Researcher: The target is a DUF7868 domain-containing protein from Acinetobacter.

Target sequence: MIEKISETDKSIVLCDKISLSLIFNDMSGLTKYGSDKQRFWLKFYSIEASEEGIVLDVFLSLDDCVKQDFMVEDYVDSIALFGVKKIVKEHGVGIDHSIDVSKFIYNKINLKNIKNLNNFFFNISISNREILNTNNKITIEKISILKEIII

Starting minibinder sequence: MYDRLKQGRPIIAVYVFENKIGFYVITGKSIKEVYVESDENLLELSEEELMKIVEEGLKETVKEYKLNPEKVKAQVHVPGKDSFLVKKPVKKQ

Predicted structure:
């Protein structure tokens, strides 16, 4: 069973890096039962890119981090966007992508022992910008946090 | 500070089309691209049949570009479906 628990309210335009606050309604529900009974997904909807060969790096932090540097310990995963222009041309929509963020959410809560936090920051950057020939523009229709209950 | 050139894993992005499948190899500073043609409509195959083709293509790609099969990530993109990771892109004998 999958339940949407948070999502962005506007489409996202990414040219270099961005920090997104996603709100959790009940932080106590995130930690009490562990990952064997529930999972959390970060789902990207309809990613489009102006250029082939873009890689996005995704980070999870507890603070608004519009700083220049994202930290190794916050790294979650990467999304490779090759072929996305061809898919958009042929099918009229970008690609969807989901990341299992359960471990990272649990680790951040446990390591920081934060009791009053009701949101996480997902930071996204173009990791291979230096090897690309042009200015890149990424659009994402929305990003959601999904809870999956595993029985 | 995270730096993909130092900490990043090699990625093979697999894009499935009706009559071709693309394998895009992304290592540090290089991007390589290979297409495999198919007489069959790959989007009409069962998931099991498609994954067999994807896994064979991943095996050949890892060999050709001398990638470390224990480090490589593979992401598969199918139109109209959520993309997904191949848990073990190449099995060693």
């Amino acid at each position: 069973m999958i339940e949407k628990i948070s999502e962005t309210d506007k489409s996202i335009v990414l040219c270099d890096k961005i920090s997104l606050s996603l709100i959790f309604n009940d932080m106590s529900g995130l930690t009490k039962y562990g990952s064997d009974k529930q999972r959390f997904w970060l789902k990207f909807y309809s990613i489009e890119a102006s250029e082939e060969g873009i890689v996005l790096d995704v980070f999870l932090s507890l603070d608004d981090c519009v700083k220049q540097d994202f930290m190794v310990e916050d790294y979650v995963d990467s999304i490779a966007l090759f072929g996305v222009k061809k898919i958009v041309k042929e099918h009229g929509v970008g690609i969807d992508h989901s990341i299992d963020v359960s471990k990272f959410i649990y680790n951040k809560i446990n390591l920081k022992n934060i009791k009053n936090l009701n949101n996480f920051f997902f930071n996204i950057s173009i990791s291979n910008r230096e090897i690309l020939n042009t200015n890149n523009k990424i659009t994402i229709e929305k990003i959601s946090i999904l809870k999956e209950i595993i029985i | 500070m995270y730096d993909r050139l130092k900490q990043g894993r090699p990625i093979i992005a697999v894009y499935v089309f009706e009559n071709k499948i693309g394998f895009y190899v992304i290592t540090g500073k290089s991007i390589k691209e290979v297409y495999v043609e198919s007489d069959e409509n790959l989007l009409e195959l069962s998931e099991e049949e498609l994954m067999k083709i994807v896994e064979e293509g991943l095996k050949e790609t890892v060999k050709e570009y001398k990638l470390n099969p224990e480090k490589v990530k593979a992401q598969v993109h199918v139109p109209g479906k959520d993309s997904f990771l191949v848990k073990k892109p190449v099995k060693k004998q």

Modeller: All structures and outcomes here are computed, not measured, with each effect judged by comparing predicted interfaces.

Researcher: What does I11T/Y24Q do to the binder?

Modeller: I11, on the binder's first strand, grazes target V55, S78 and A80. Y24, on the second, rests against target F82 and hydrogen-bonds to K86. Predicted binding is about the same, so the start remains the running best. The variant's placement is too uncertain to interpret.

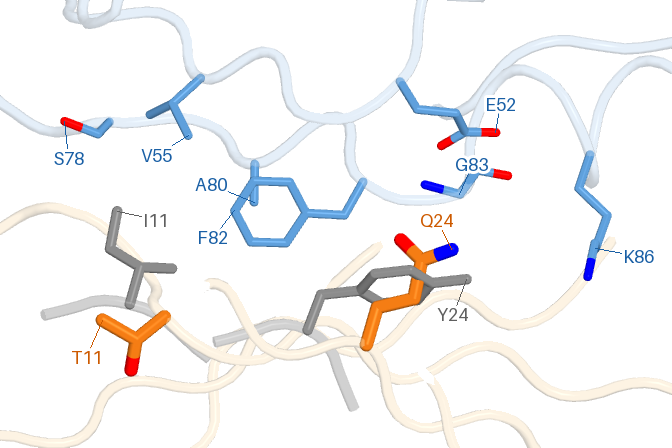
I11T/Y24Q near target V55, F82 and K86, with old side chains gray, new ones orange and target residues blue. Each close-up shows one of several predicted models, with close polar atoms joined by dashes; the text counts only contacts that most of the models share.

Researcher: And Y24Q alone, replacing that tyrosine beside target F82 and K86?

Modeller: Again predicted binding hardly moves, and the change is not kept. Glutamine still meets F82 and bonds to the backbone of target G83, perhaps offsetting the lost K86 bond.

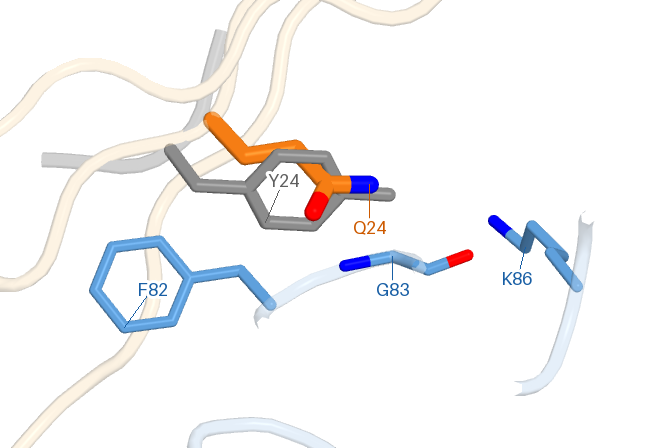
Y24Q beside target F82, G83 and K86.

Researcher: What about R4F?

Modeller: The binder's loop residue R4 lies against target S127. Predicted binding is stronger, making this the running best. F4 contacts target Y75 and S78, while its backbone hydrogen-bonds to D57 and S127. A ring beside Y75 probably helps seat the loop.

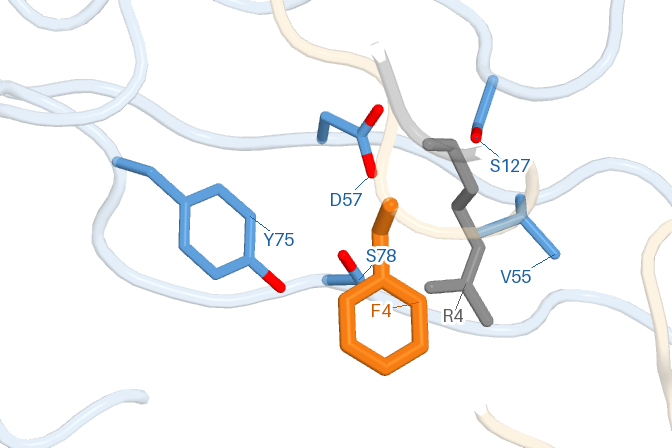
R4F among target D57, Y75, S78 and S127.

Researcher: How does M1Y/Q75T compare?

Modeller: Binder M1 touches target D69 and F70, bonding to D69 through its backbone. Q75, on the fourth strand, hydrogen-bonds to the target backbone at S78 and A80 and touches I79 and H97. The pair makes predicted binding far weaker and is dropped. No reliable pose emerges. Threonine may be too short for glutamine's bonds, but either change could be responsible.

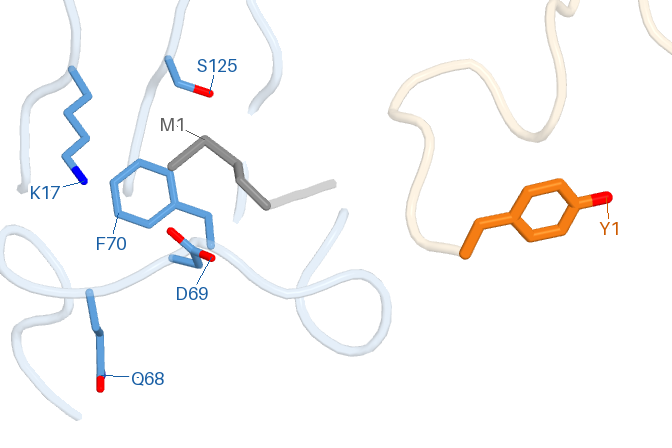
M1Y near target D69 and F70, with the variant laid onto the earlier pose.

Researcher: And F4M/L43Y?

Modeller: Binder F4 sits against target Y75 and S78, while loop residue L43 only brushes target H91. Predicted binding is much weaker, so both stay as they were. Losing the ring may matter, though the placement is uncertain and the two effects cannot be separated.

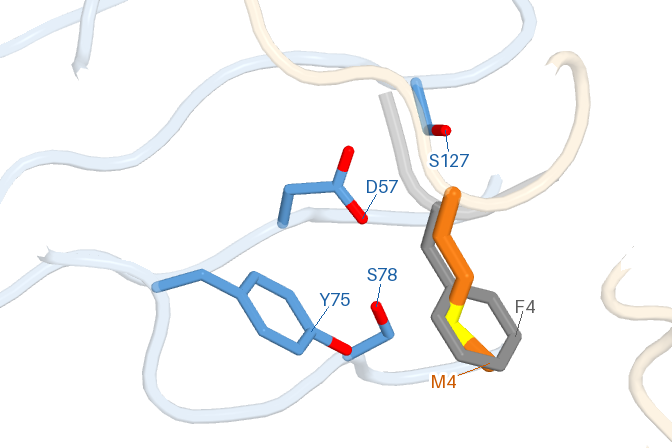
F4M with target D57, Y75, S78 and S127.

Researcher: What if F4V alone replaces that ring next to target Y75?

Modeller: Binding is predicted to be weaker, and F4 stays. There is no dependable pose, but phenylalanine outranks both arginine and valine, suggesting that a small hydrophobic group cannot substitute for its broad ring.

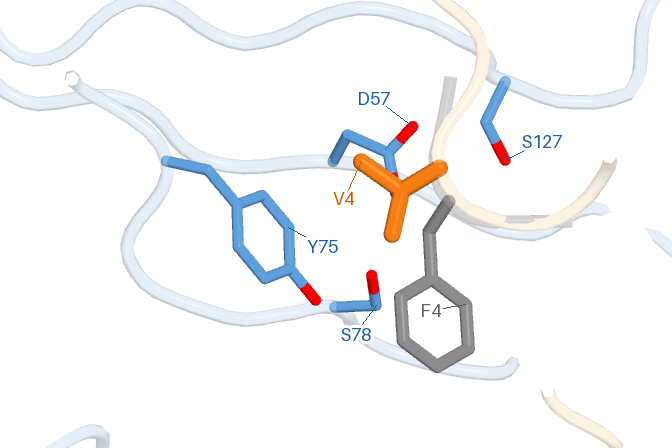
F4V with target D57, Y75, S78 and S127.

Researcher: What happens with Y15A/L85N?

Modeller: Y15, on the binder's first strand, bonds to the target backbone at A80 and F82 and contacts F82, G83, V84, I87 and I95. Loop residue L85 has no steady partner. This variant has stronger predicted binding and becomes the running best. A15 just grazes F82, while N85 hydrogen-bonds to target D77. The new bond may help, or removing tyrosine may relieve crowding; neither change is isolated.

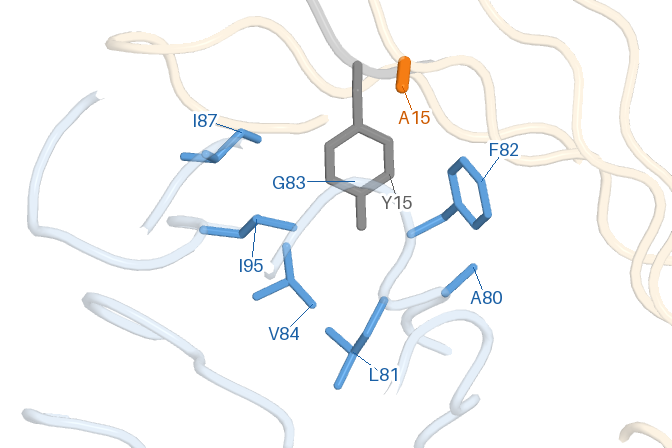
Y15A near target A80, F82, I87 and I95.

Researcher: How about I31Y?

Modeller: On the binder's third strand, I31 touches target G53 and I131. Predicted binding is essentially unchanged, so isoleucine stays. Tyrosine meets target F82 instead, apparently an even trade.

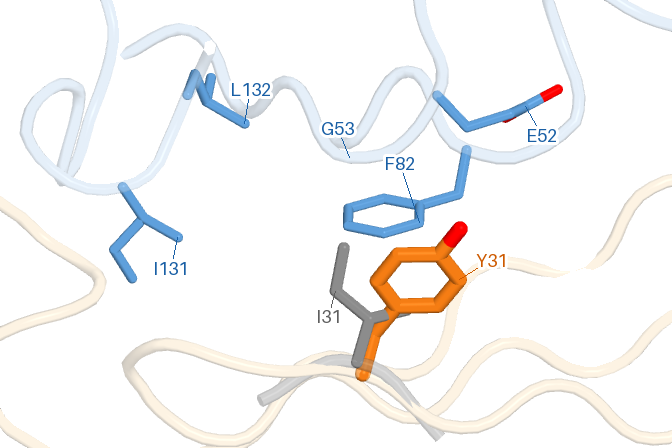
I31Y among target G53, F82 and I131.

Researcher: And D82S?

Modeller: Binder D82, in a loop, lies against target H97 and hydrogen-bonds to S98 and the backbones of both. The variant comes out level in predicted binding and is not kept. Serine still bonds to S98 and touches target D96, so a small polar group may suffice.

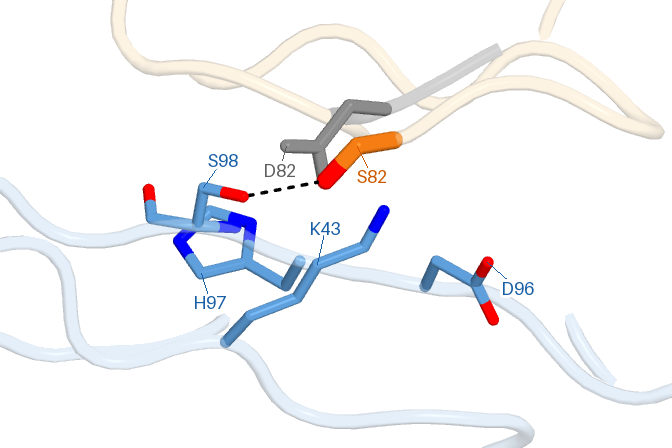
D82S beside target D96, H97 and S98.

Researcher: What does Y24Q/G28S do?

Modeller: Binder Y24 now rests on target F82, and loop residue G28 skims target N128, R129 and E130. Predicted binding strengthens, and both changes carry forward. Q24 retains F82, which binder A15 and Y35 also settle against, while S28 lightly touches target N128 and I131. Packing around F82 may improve. Y24Q alone was neutral, but in a different background, so the credit remains unassigned.

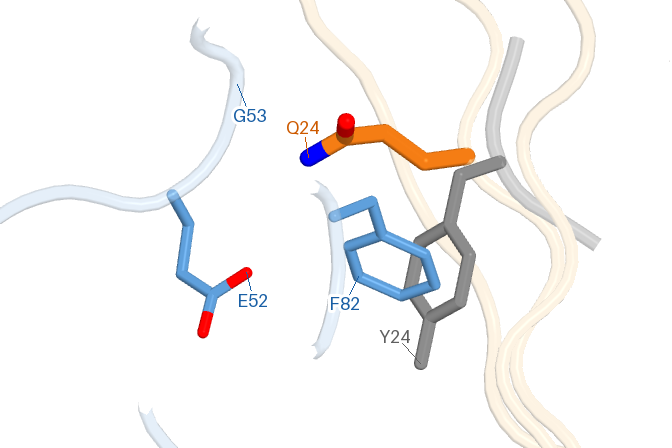
Y24Q near target E52, G53 and F82.

Researcher: What about I11A?

Modeller: Binder I11 sits against target V55. Predicted binding is far weaker, and isoleucine is retained. Alanine has no steady contact, and binder Y2 loses its backbone bond to target F70, although binder R9 gains a salt bridge to target D57. Bulk here probably supports the neighbouring loop. The earlier neutral variant containing threonine hints that a smaller branched residue can serve.

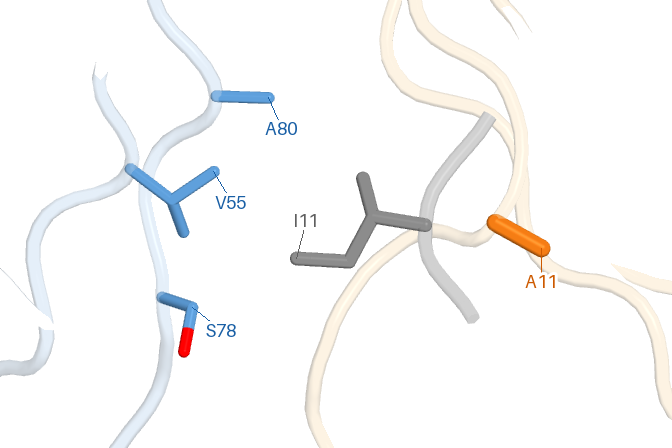
I11A with target V55, S78 and A80.

Researcher: And K20E?

Modeller: K20, on the binder's second strand, lies against target K86, another positive residue. Stronger predicted binding makes this the running best. Glutamate forms a salt bridge with K86, likely turning repulsion into attraction. Elsewhere, binder D82 gains a salt bridge with target K43.

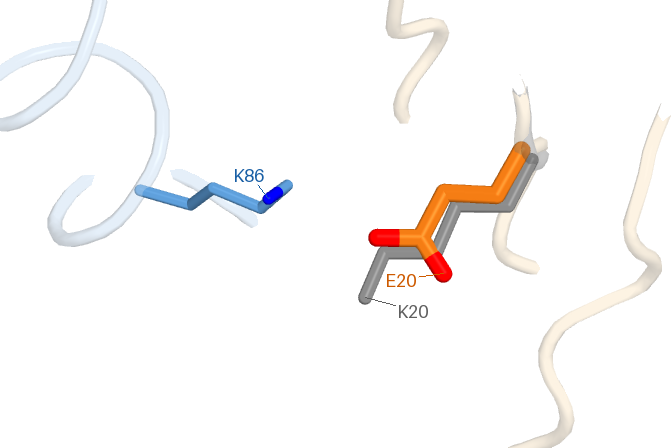
K20E beside target K86.

Researcher: How does M1F/D82H fare?

Modeller: Binder M1 touches target F70, while D82 pairs with target K43, bonds to S98 and sits near the like-charged D96. Predicted binding weakens, so neither change is kept. F1 contacts target D69 and F70. H82 keeps the S98 bond and touches target K43, Y45 and D96 without a salt bridge. Since serine was tolerated earlier, lost charge may not be the explanation; histidine's bulk or F1 could matter.

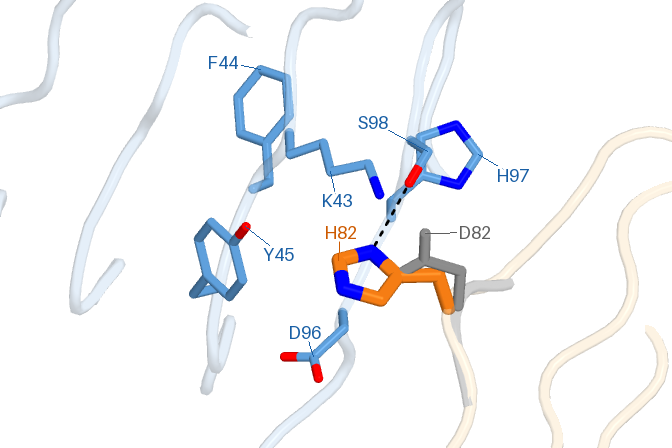
D82H among target K43, Y45, D96 and S98.

Researcher: What about Y2L/Q24F?

Modeller: The binder's loop residue Y2 nestles among target F59, M71, V72 and Y75, with a backbone bond to F70. Q24 touches target F82. This pair is predicted to bind far more weakly and is set aside. L2 reaches only V72, F24 still meets F82, and binder D3 and F4 lose hydrogen bonds to the target. Removing tyrosine plausibly loosens the loop, though Q24F may contribute.

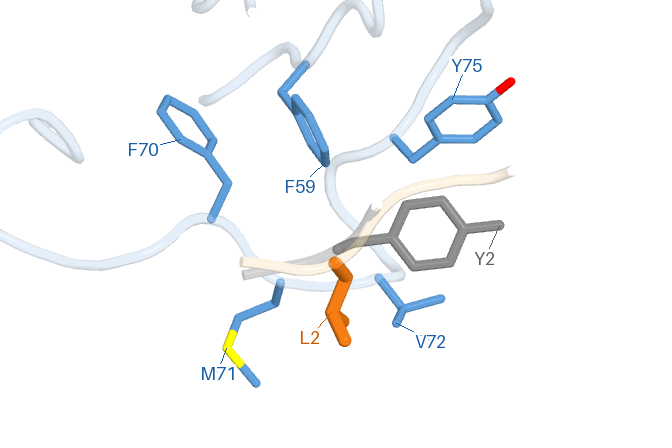
Y2L among target F59, F70, M71, V72 and Y75.

Researcher: And S83L?

Modeller: Binder S83, in a loop, hydrogen-bonds to target H97 and the backbone of D96. With leucine, predicted binding is weaker, so serine stays. L83 merely rests on H97, and binder N85 loses its bond to target D77. Hydrophobic contact seems a poor replacement for the hydroxyl's bonds.

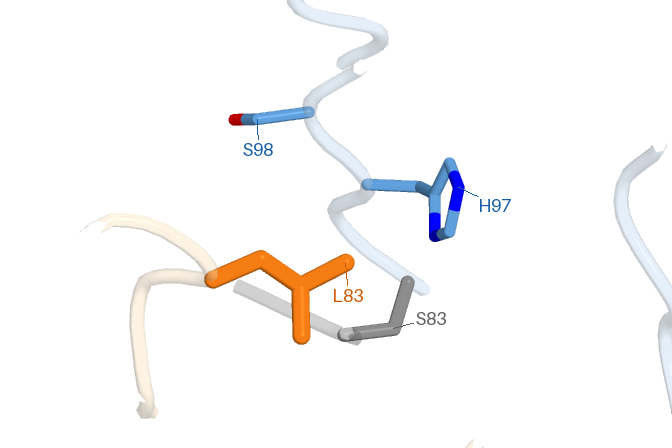
S83L near target H97 and S98, with the old binder laid onto the new pose.

Researcher: What does E33Q do?

Modeller: E33, on the binder's third strand, leans on target F82. There is no appreciable shift in predicted binding, and glutamate stays. Glutamine makes the same contact, suggesting that charge matters little here.

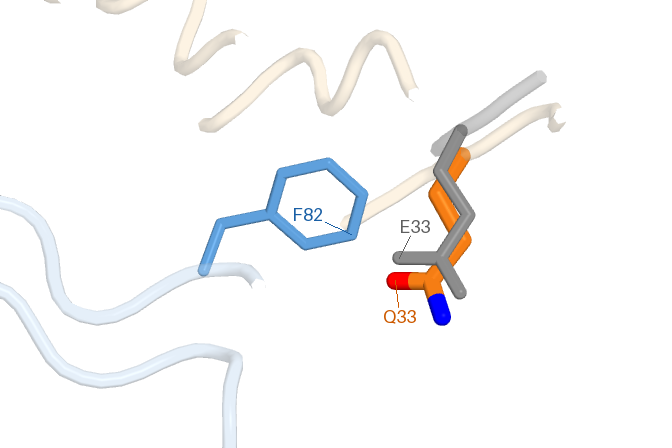
E33Q beside target F82.

Researcher: Which design is best overall?

Modeller: The one carrying R4F/Y15A/K20E/Y24Q/G28S/L85N. Its predicted binding is far stronger than the start's, and its interface is modelled with confidence.

Its sequence: MYDFLKQGRPIIAVAVFENEIGFQVITSKSIKEVYVESDENLLELSEEELMKIVEEGLKETVKEYKLNPEKVKAQVHVPGKDSFNVKKPVKKQ

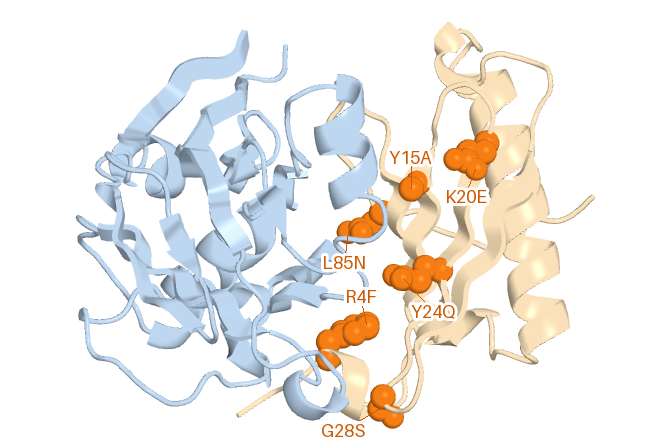
The whole final complex, with the target pale blue, the binder pale orange and side chains that differ from the start as orange spheres.

Researcher: So what does this target want from a binder?

Modeller: The predictions favor aromatic residues at binder positions 2 and 4, around target Y75, and a branched side chain at 11 against target V55. They also favor an acid at 20 facing target K86, and serine at 83 bonding to target D96 and H97. Alanine at 15 with asparagine at 85, and glutamine at 24 with serine at 28, are supported as pairs. The case for keeping binder Y2 and Q75 likewise rests on paired changes.

Binder positions 31, 33 and 82 appear more forgiving, accepting tyrosine, glutamine and serine respectively. The predictions argue against alanine at 11, losing the ring at 4, a positive charge at 20 and leucine at 83.